The starting design was an 82-residue helical minibinder against a Mut7-C RNAse domain-containing protein from unclassified Methanomassiliicoccales.

Target: MTEPSFLLDGMLGSLARWLRIIGYDSEYLRDEEDSALLAILGDRYLLTRDKQLSQRAGPKGFYLESDDLDVQLSTVVERFALRLDLERTRCSACNGLLQKASKDVVKDKVEEGTWSEHQEFWMCHECGKVYWQGAHWKNIRDRLDKIS

Starting design: QSAVERLFAFPADRRIFRARLIIGRRQLAAARSREELRAVFLEILRRFEAQLQEMAEDGAEIRPFTDEDREEFFQSFLRYAQ

Backbone model:
């Protein structure tokens, strides 16, 4: 019943960002050694394109055969029965949680045009990145509709 | 704002840095001189900087570390590590 969480190796940075966008705790580590990933794995599922590494992770290892991001995302969503829920989006940059931020707080953190055009903002207090629902957000929603 | 000051301000940076220290812990412990310890630490720091730059591709501006930043990190590490 516990929601899955993931650790992704250095080949899967784009996949990690998308899993965060759909609300799943996804740590991404850029590392050259398999032993380093296994040392910090914990209770996470290890997503990797390295079949031997996935086998070394045992029941928590998940090998991704495709190098196509849409195929990878669809595979993980199906395998883990993930919900495509943009209301729980996590910070795509750092995996932190997003909190609604006042327009005043973000004024100096976004382009003036963006600030003028939008009234609602969110901020990751773990890394400082600011988010809003612009044209990029519509493109995210459209892409997720195609894989659902 | 210095790179060390940014580390203290942002939990995400600290989380990543801590993971990098854990990965390099045995090499740090095996260092037999201050010069060797510094070399091991600077490699850990290089990997940390690389991961911050990848995170910055999503909209955060993170300038490259200067030699002053690297020295400040190392002196802070020495004080903290005891």
């Amino acid at each position: 019943m516990t929601e899955p969480s993931f650790l992704l190796d250095g080949m899967l940075g784009s996949l990690a960002r998308w899993l965060r966008i759909i609300g799943y705790d996804s740590e991404y580590l850029r590392d050259e050694e398999d032993s380093a990933l296994l040392a910090i794995l914990g209770d996470r599922y290890l997503l990797t394109r390295d079949k031997q590494l996935s086998q070394r992770a045992g029941p928590k290892g998940f090998y991704l055969e495709s190098d196509d991001l849409d195929v990878q995302l669809s595979t993980v969503v199906e395998r883990f029965a993930l919900r495509l829920d943009l209301e729980r989006t996590r910070c795509s940059a750092c995996n932190g949680l997003l909190q609604k931020a006042s327009k005043d707080v973000v004024k100096d953190k976004v382009e003036e045009g963006t600030w003028s055009e939008h009234q609602e903002f969110w901020m990751c207090h773990e890394c400082g990145k600011v988010y809003w629902q612009g044209a990029h957000w519509k493109n995210i929603r459209d892409r997720l509709d195609k894989i659902s | 704002q210095s790179a060390v000051e940014r580390l203290f301000a942002f939990p995400a940076d600290r989380r990543i840095f801590r993971a990098r220290l854990i990965i390099g812990r045995r090499q740090l412990a095996a260092a037999r001189s201050r010069e060797e310890l510094r070399a091991v630490f600077l490699e850990i720091l290089r990997r940390f900087e690389a991961q911050l730059q990848e995170m910055a591709e999503d909209g955060a501006e993170i300038r490259p570390f200067t030699d002053e930043d690297r020295e400040e990190f190392f002196q802070s590490f020495l004080r903290y590590a005891q």

Every structure, and every gain, loss or tie described here, was computed rather than measured.

The binder sat mainly on its second and third helices. Around the start of helix 2, its Phe10, Pro11, Ala12 and Arg15 met the target loops bearing Cys94 and Glu126. Its Arg20, with Arg47, Gln51 and Glu54 of helix 3, lined the target stretch from Tyr28 to Glu32, while its Met55 and Asp58 rested on target Ala93. Each mutant was made from the best binder so far, called the working design.

The first mutant combined Phe10Met, Asp13Ala, Ile23Leu and Met55Phe. Phe10 had lain on target Glu126 through Gly128, Ile23 on target Ala36, and Met55 on target Ala93 and Cys94; Asp13 had no regular partner. Relative to the starting design, the mutant was predicted to bind worse. It could not be placed reliably on the target, so no single edit could be blamed.

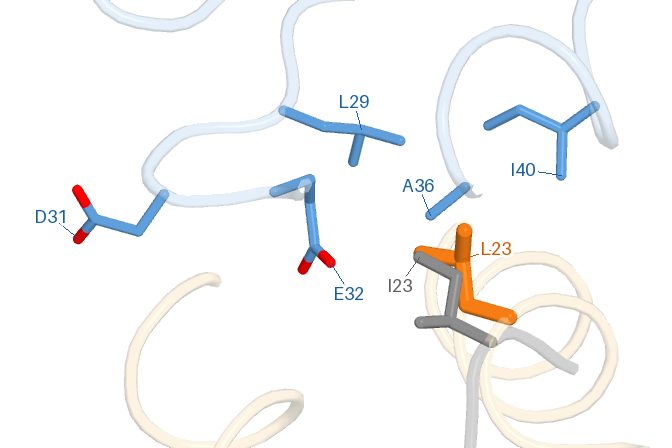
Ile23Leu near target Leu29, Ala36 and Ile40, with the old side chain gray, the new one orange and target residues blue. Here and below, any dashes link polar atoms that lie close in one sampled model; the text goes by what most predictions agree on, which may be fewer bonds.

Next came Ile22Ala, Ile23Ala, Ala29Arg and Glu61Pro. Of the old residues, only Ile23 had a steady contact, with target Ala36. With these edits in place, predicted binding was stronger, and this became the working design. Both alanines grazed target Ile40, and target Leu29 now packed against binder Arg20 instead of Gln51. Smaller side chains may have let helix 2 settle better, though no edit was tested alone.

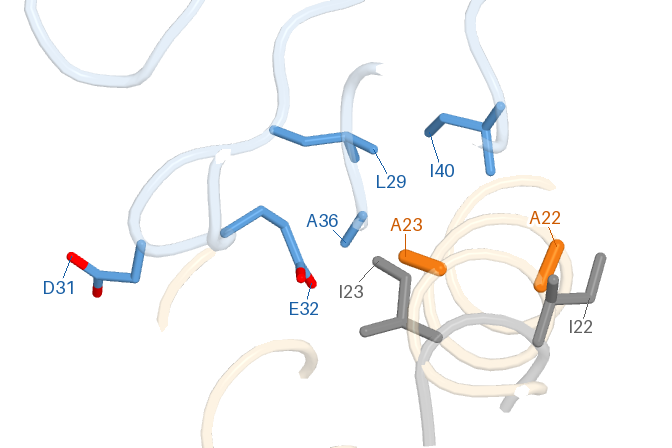
Ile23Ala and Ile22Ala beside target Glu32, Ala36 and Ile40.

Arg15Ile, Ala23Gly, Arg47Lys and Met55Trp followed. Arg15 had bonded to target Glu27, Glu126 and Cys94, and Arg47 to target Asp31 and Glu32; Met55 touched target Cys94, and Ala23 skimmed the surface. With these edits, the binder's modelled hold loosened greatly. No dependable pose emerged, and removing the polar bonds of Arg15 was one plausible cause.

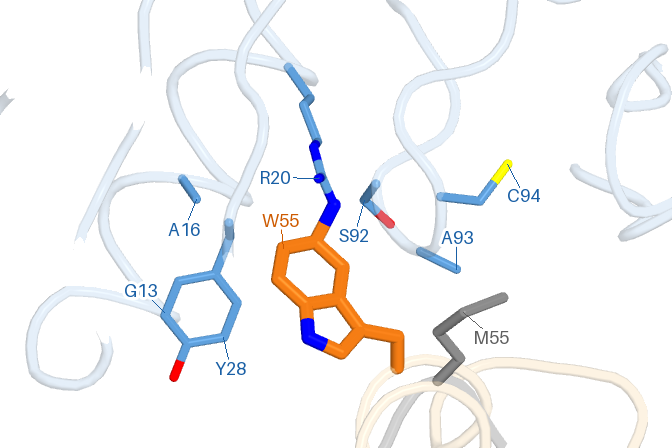
Met55Trp among target Tyr28, Ser92, Ala93 and Cys94.

Another mutant carried Ala19Arg, Gln27Arg and Asp58Leu. Ala19 had brushed target Leu29, while Gln27 and, by now, Asp58 had no lasting contact. Computed affinity improved over the working design, and all three edits were kept. Arg19 lay against target Ile40 despite the like charge of nearby target Arg44. Leu58 packed against target Arg17 and Ala93, its backbone hydrogen-bonding to target Lys129, and binder Met55, Ala60 and Pro61 gained packing too. The broader contact surface probably helped.

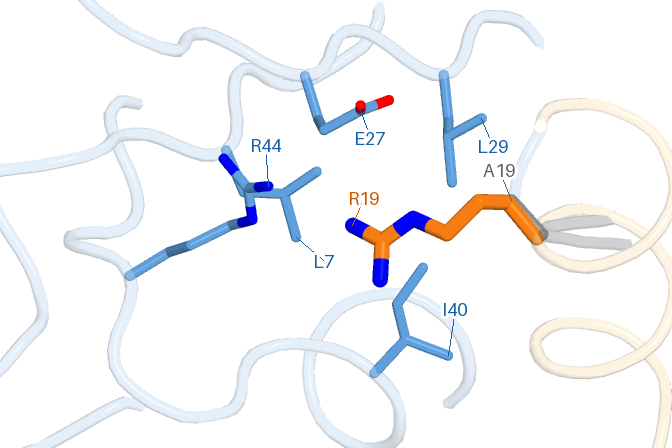
Ala19Arg near target Glu27, Leu29, Ile40 and Arg44.

Glu68Ala and Phe73Ile changed helix 4, where neither residue had engaged the target. After these edits, the binder showed a predicted gain in affinity and became the working design. The new residues made no steady contact either, so direct contacts did not explain the gain. An effect on the binder's own fold was possible.

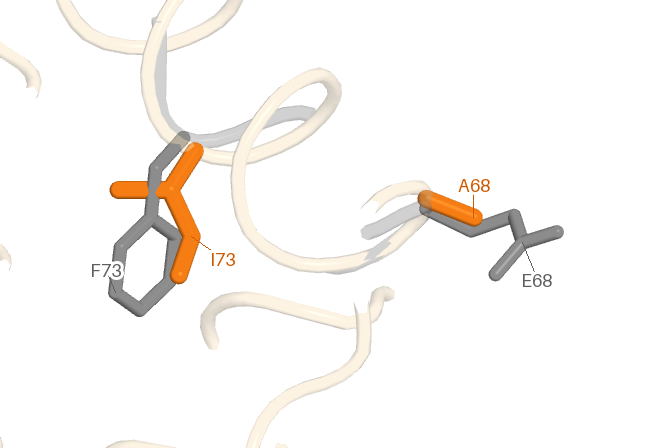
Glu68Ala and Phe73Ile, with no target residue near enough to draw.

Arg15Lys, Ala22Val and Gly59Gln came next. Arg15 had linked the target's Cys94 backbone and Glu126, while Ala22 and Gly59 grazed target Ile40 and Lys129, respectively. Relative to the working design, the mutant was predicted to bind far worse, and its placement was uncertain. Lysine keeps the charge but lacks arginine's flat, branched hydrogen-bonding group, so charge alone may not have sufficed.

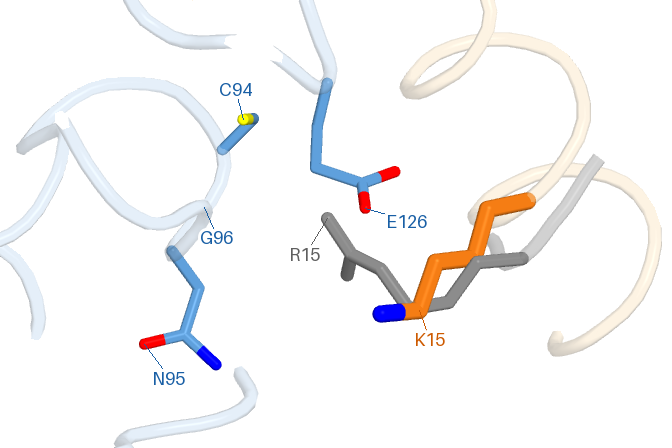
Arg15Lys beside target Cys94, Asn95, Gly96 and Glu126.

Phe10Lys, Ala12Leu, Arg47Lys and Pro61Ala were then combined. Phe10, Ala12 and Pro61 had covered the target from Glu126 to Gly128, and Arg47 had bonded to target Asp31, Glu32 and Glu33. With these edits in place, predicted binding was much weaker. Lys10 and Ala61 lost contact, Leu12 lacked alanine's backbone hydrogen bond to target Glu126, and Lys47 missed target Glu33. Binder Arg15 and Gln51 also lost hydrogen bonds, suggesting a widespread disturbance.

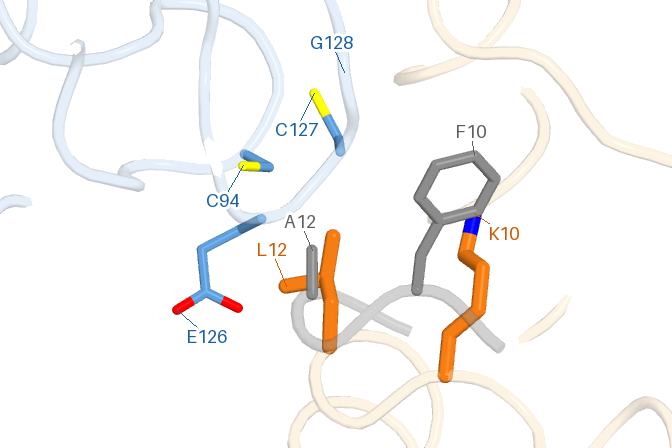
Ala12Leu and Phe10Lys near target Cys94, Glu126, Cys127 and Gly128.

Arg20Tyr was paired with Gln53Arg. Arg20 had lain on target Leu29, hydrogen-bonded to the target's Arg30 backbone and formed a salt bridge with target Glu32; Gln53 had no partner. With this pair, the modelled hold loosened sharply. Tyr20 kept the packing and hydrogen bond but, being uncharged, lost the bridge, and binder Arg19 left target Ile40. Either loss may have contributed.

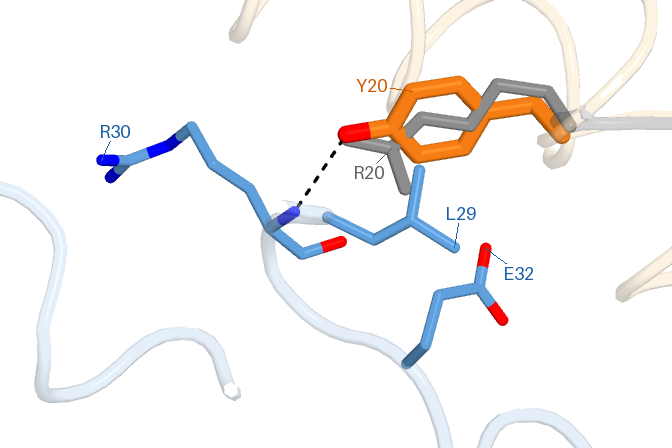
Arg20Tyr beside target Leu29, Arg30 and Glu32.

The same Arg20Tyr edit was tried with Ala50Gly and Phe74Trp, at positions without steady target contact. Computed affinity fell far below that of the working design. Tyr20 again lacked the salt bridge, Gly50 skimmed target Arg30, and Trp74 stayed clear. Contacts gained elsewhere apparently did not compensate, and the flexible glycine may have destabilized helix 3.

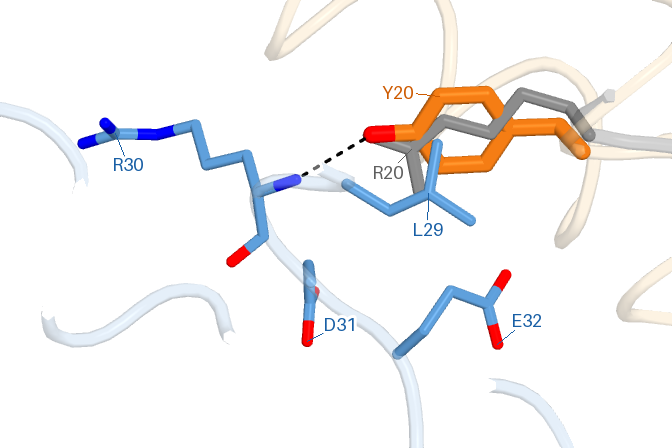
Arg20Tyr with target Leu29, Arg30, Asp31 and Glu32.

Ala12Val, Arg26Gln and Ala60Ser followed. Ala12 had nestled among target Cys94, Glu126 and Cys127, Arg26 had brushed target Ser35, and Ala60 had touched target Cys127. After these edits, the binder showed a predicted loss in affinity. Val12 and Ser60 preserved the old contacts, but Gln26 made none, and binder Phe10 came off the target loop. The bulkier valine may have displaced it.

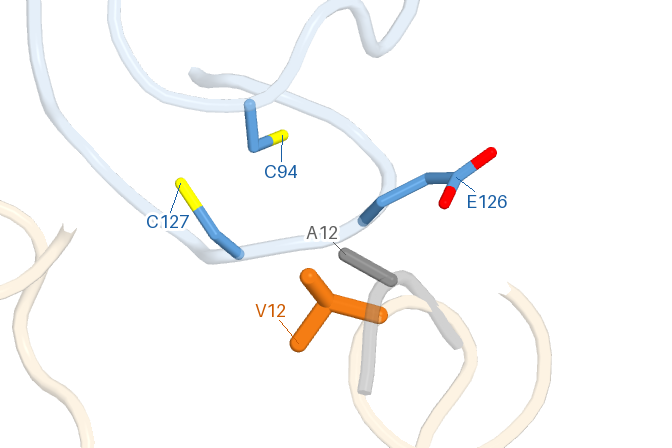
Ala12Val among target Cys94, Glu126 and Cys127.

The next mutant held Arg19Asp, Ala23Ser, Glu54Leu and Leu58Asn. Arg19 and Glu54 had formed salt bridges with target Glu27 and Arg30, respectively; Ala23 touched target Glu32, and Leu58 target Arg17 and Ala93. Relative to the working design, it was expected to bind far worse. No reliable pose was found. Neither bridge could survive these edits, and Asp19 might have repelled target Glu27.

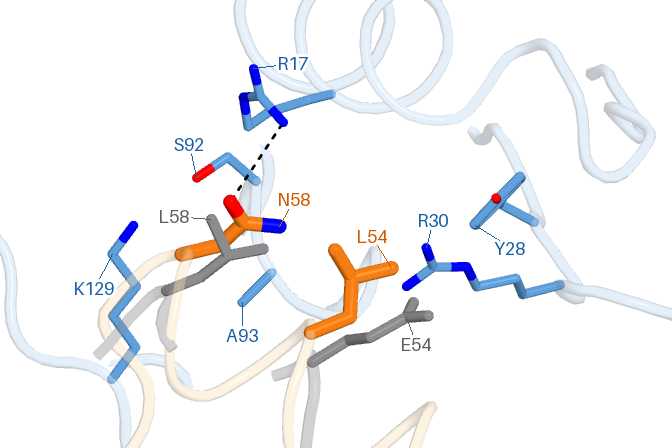
Leu58Asn and Glu54Leu near target Arg17, Arg30, Ala93 and Lys129.

Arg19Ile, Arg20Trp, Ala23Tyr and Pro61Leu came together. The three helix 2 residues had covered target Glu27, Leu29, Glu32 and Ile40, and Pro61 had rested on target Gly128. With these edits in place, predicted binding was far weaker, with no settled pose. Lost charge pairing and crowding by the large rings were both plausible reasons.

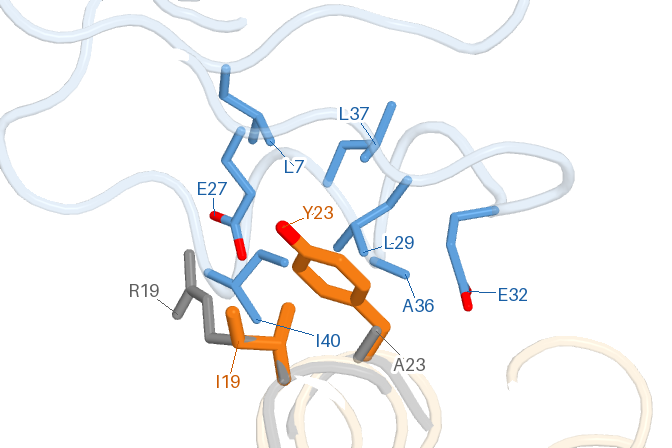
Ala23Tyr and Arg19Ile laid onto the working design's pose, near target Glu27, Glu32, Ala36 and Ile40.

Arg20Tyr and Ala50Gly were then tried without Phe74Trp, again replacing an arginine paired with target Glu32 and an unengaged alanine. With these two edits, the modelled hold loosened greatly. The new residues sat as before, and binder Arg47 lost its hydrogen bond to target Asp31. Trp74 was therefore not needed for a large predicted loss.

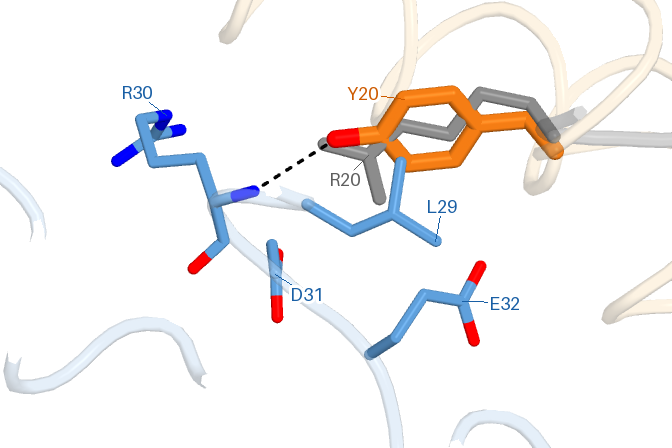
Arg20Tyr along the target segment from Leu29 to Glu32.

Another mutant joined Asp13Glu to Arg20Tyr. Asp13 had no steady partner, whereas Arg20 had engaged target Leu29, Arg30 and Glu32. Computed affinity was roughly retained, and the working design stayed as it was. Glu13 made no lasting contact and Tyr20 still lacked the bridge, but binder Glu54 gained a hydrogen bond to target Tyr28. Tyrosine could thus be tolerated in one setting, for reasons the contacts left unclear.

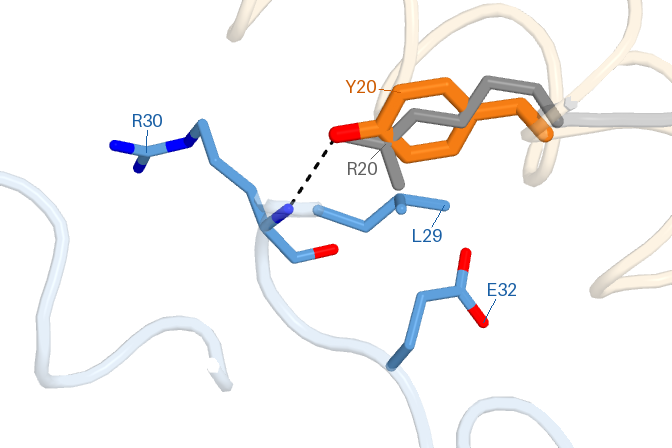
Arg20Tyr near target Leu29, Arg30 and Glu32.

Arg15Glu and Gly59Ile replaced the arginine bonded to target Cys94 and Glu126 and the loop glycine beside target Lys129. After these edits, the binder showed a large predicted loss in affinity and could not be positioned with confidence. Glutamate probably repelled target Glu126, although isoleucine could also have strained the binder's loop.

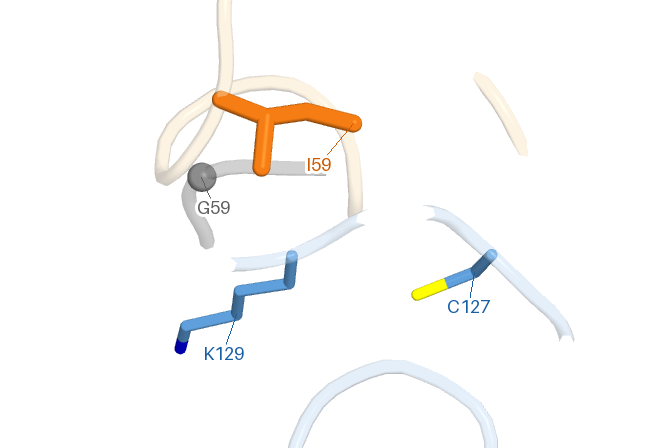
Gly59Ile laid onto the working design's pose, beside target Cys127 and Lys129.

Ser2Thr, at a loop position without target contact, was combined with Arg20Tyr, at the arginine bridging to target Glu32. Relative to the working design, this mutant was predicted to bind far worse. Tyr20 kept its contacts with target Leu29 and Arg30 but no longer touched Glu32, and binder Met55 left target Cys94. The reduced packing may have mattered, though the part played by Thr2 was unexplained.

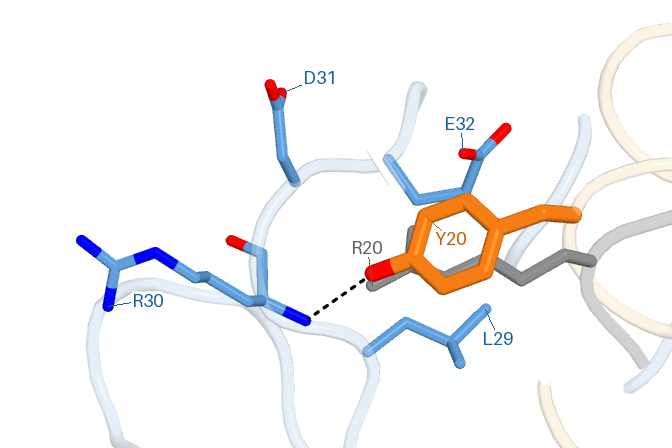
Arg20Tyr alongside target Leu29, Arg30, Asp31 and Glu32.

Ala12Lys and Arg47Lys altered the alanine against target Cys94, Glu126 and Cys127 and the arginine spanning target Asp31 to Glu33. With both in place, predicted binding was weaker. Lys12 kept alanine's contacts, but binder Phe10 lost its packing against target Glu126, and Lys47 had no bridge to target Glu33. Extra bulk at position 12 or lysine's shorter reach at 47 could have been responsible.

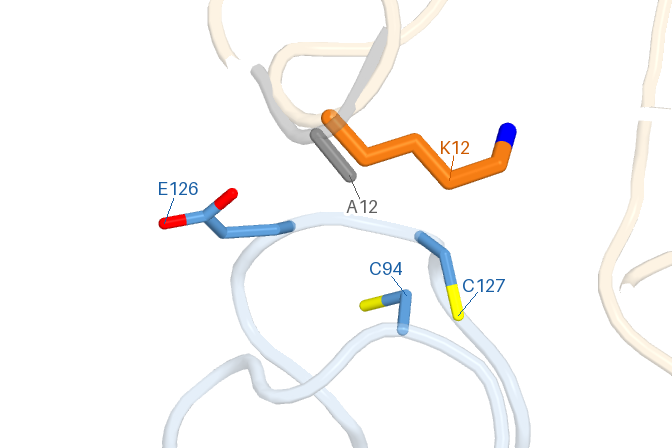
Ala12Lys beside target Cys94, Glu126 and Cys127.

Phe10Lys, Glu54Trp, Met55Leu and Leu58Ser followed. Phe10 had lain on target Glu126 and Cys127, Glu54 had paired with target Arg30, and Met55 and Leu58 had shared target Ala93. With these edits, the modelled hold loosened severely. No trustworthy pose remained, perhaps because a salt bridge and nonpolar packing were disturbed together.

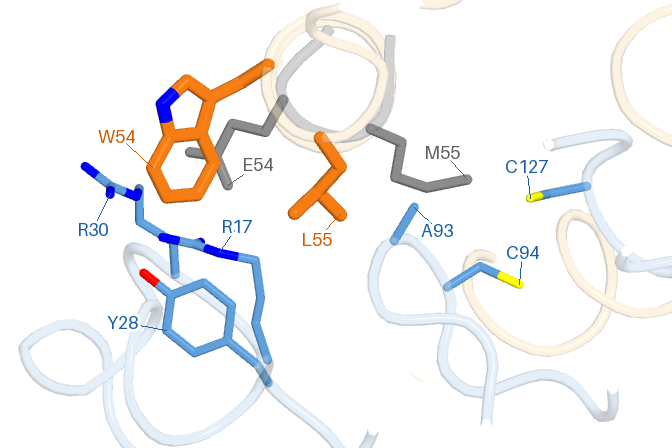
Glu54Trp and Met55Leu laid onto the working design's pose, near target Tyr28, Arg30, Ala93 and Cys94.

Phe10Met, Pro11His and Arg19Phe were also tried. Phe10 and Pro11 had rested on target Glu126, and Arg19 on target Glu27 and Ile40. Computed affinity was greatly diminished. Phe19 packed among target Leu7, Glu27, Leu29 and Ile40, but the binder shifted: Met10 and His11 made no steady contact, and Ala12 lost its backbone bond to target Glu126. New packing in one area seemingly could not repay those losses in another.

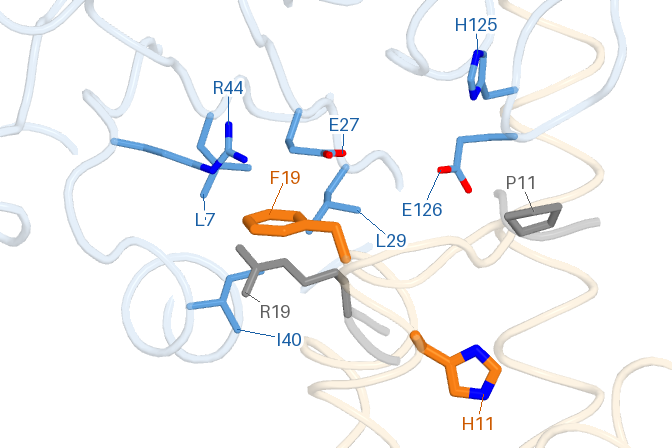
Arg19Phe and Pro11His with target Leu7, Glu27, Leu29, Ile40 and Glu126.

The best design overall carried Ala19Arg, Ile22Ala, Ile23Ala, Gln27Arg, Ala29Arg, Asp58Leu, Glu61Pro, Glu68Ala and Phe73Ile. It was predicted to bind far better than the starting design, through a confidently modelled interface.

Final design: QSAVERLFAFPADRRIFRRRLAAGRRRLRAARSREELRAVFLEILRRFEAQLQEMAELGAPIRPFTDADREEIFQSFLRYAQ

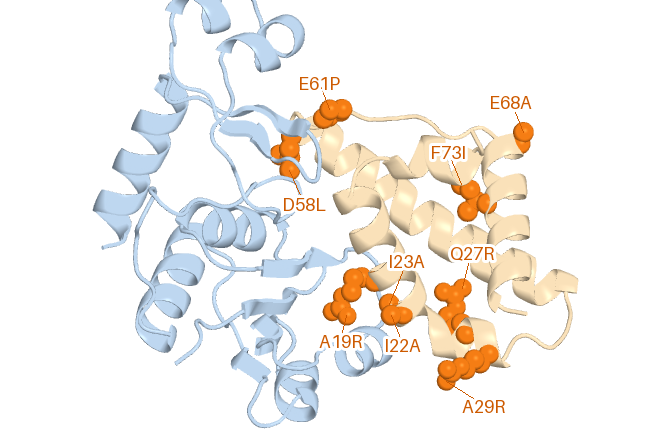
The final complex, with the target pale blue, the binder pale orange and side chains that differ from the start as orange spheres.

The predictions favored a binder that held two target regions at once. At the target's Cys94 and Glu126 loops, they favored an aromatic Phe10, Pro11, a small Ala12 whose backbone could hydrogen-bond to the target, and Arg15 linking the loops. Nonpolar Met55, Leu58, Ala60 and Pro61 extended the binder's coverage over target Ala93, Cys127 and Gly128.

Along the largely acidic target stretch from Glu27 to Glu33, they favored binder arginines at 19, 20 and 47, with Gln51 bonding to the target backbone and Glu54 pairing with target Arg30. Alanines at binder positions 22 and 23 appeared to suit the neighboring target helix, and the helix 4 pair, Ala68 and Ile73, helped without steady target contact.

The predictions disfavored mutants that replaced Arg15, Phe10 or Met55, enlarged Ala12, shortened Arg47 to lysine, removed Arg19 or made Leu58 polar. Tyrosine at 20 usually, though not always, came with a large predicted loss. Because every mutant carried several edits, these preferences were better supported as a pattern than at any single position.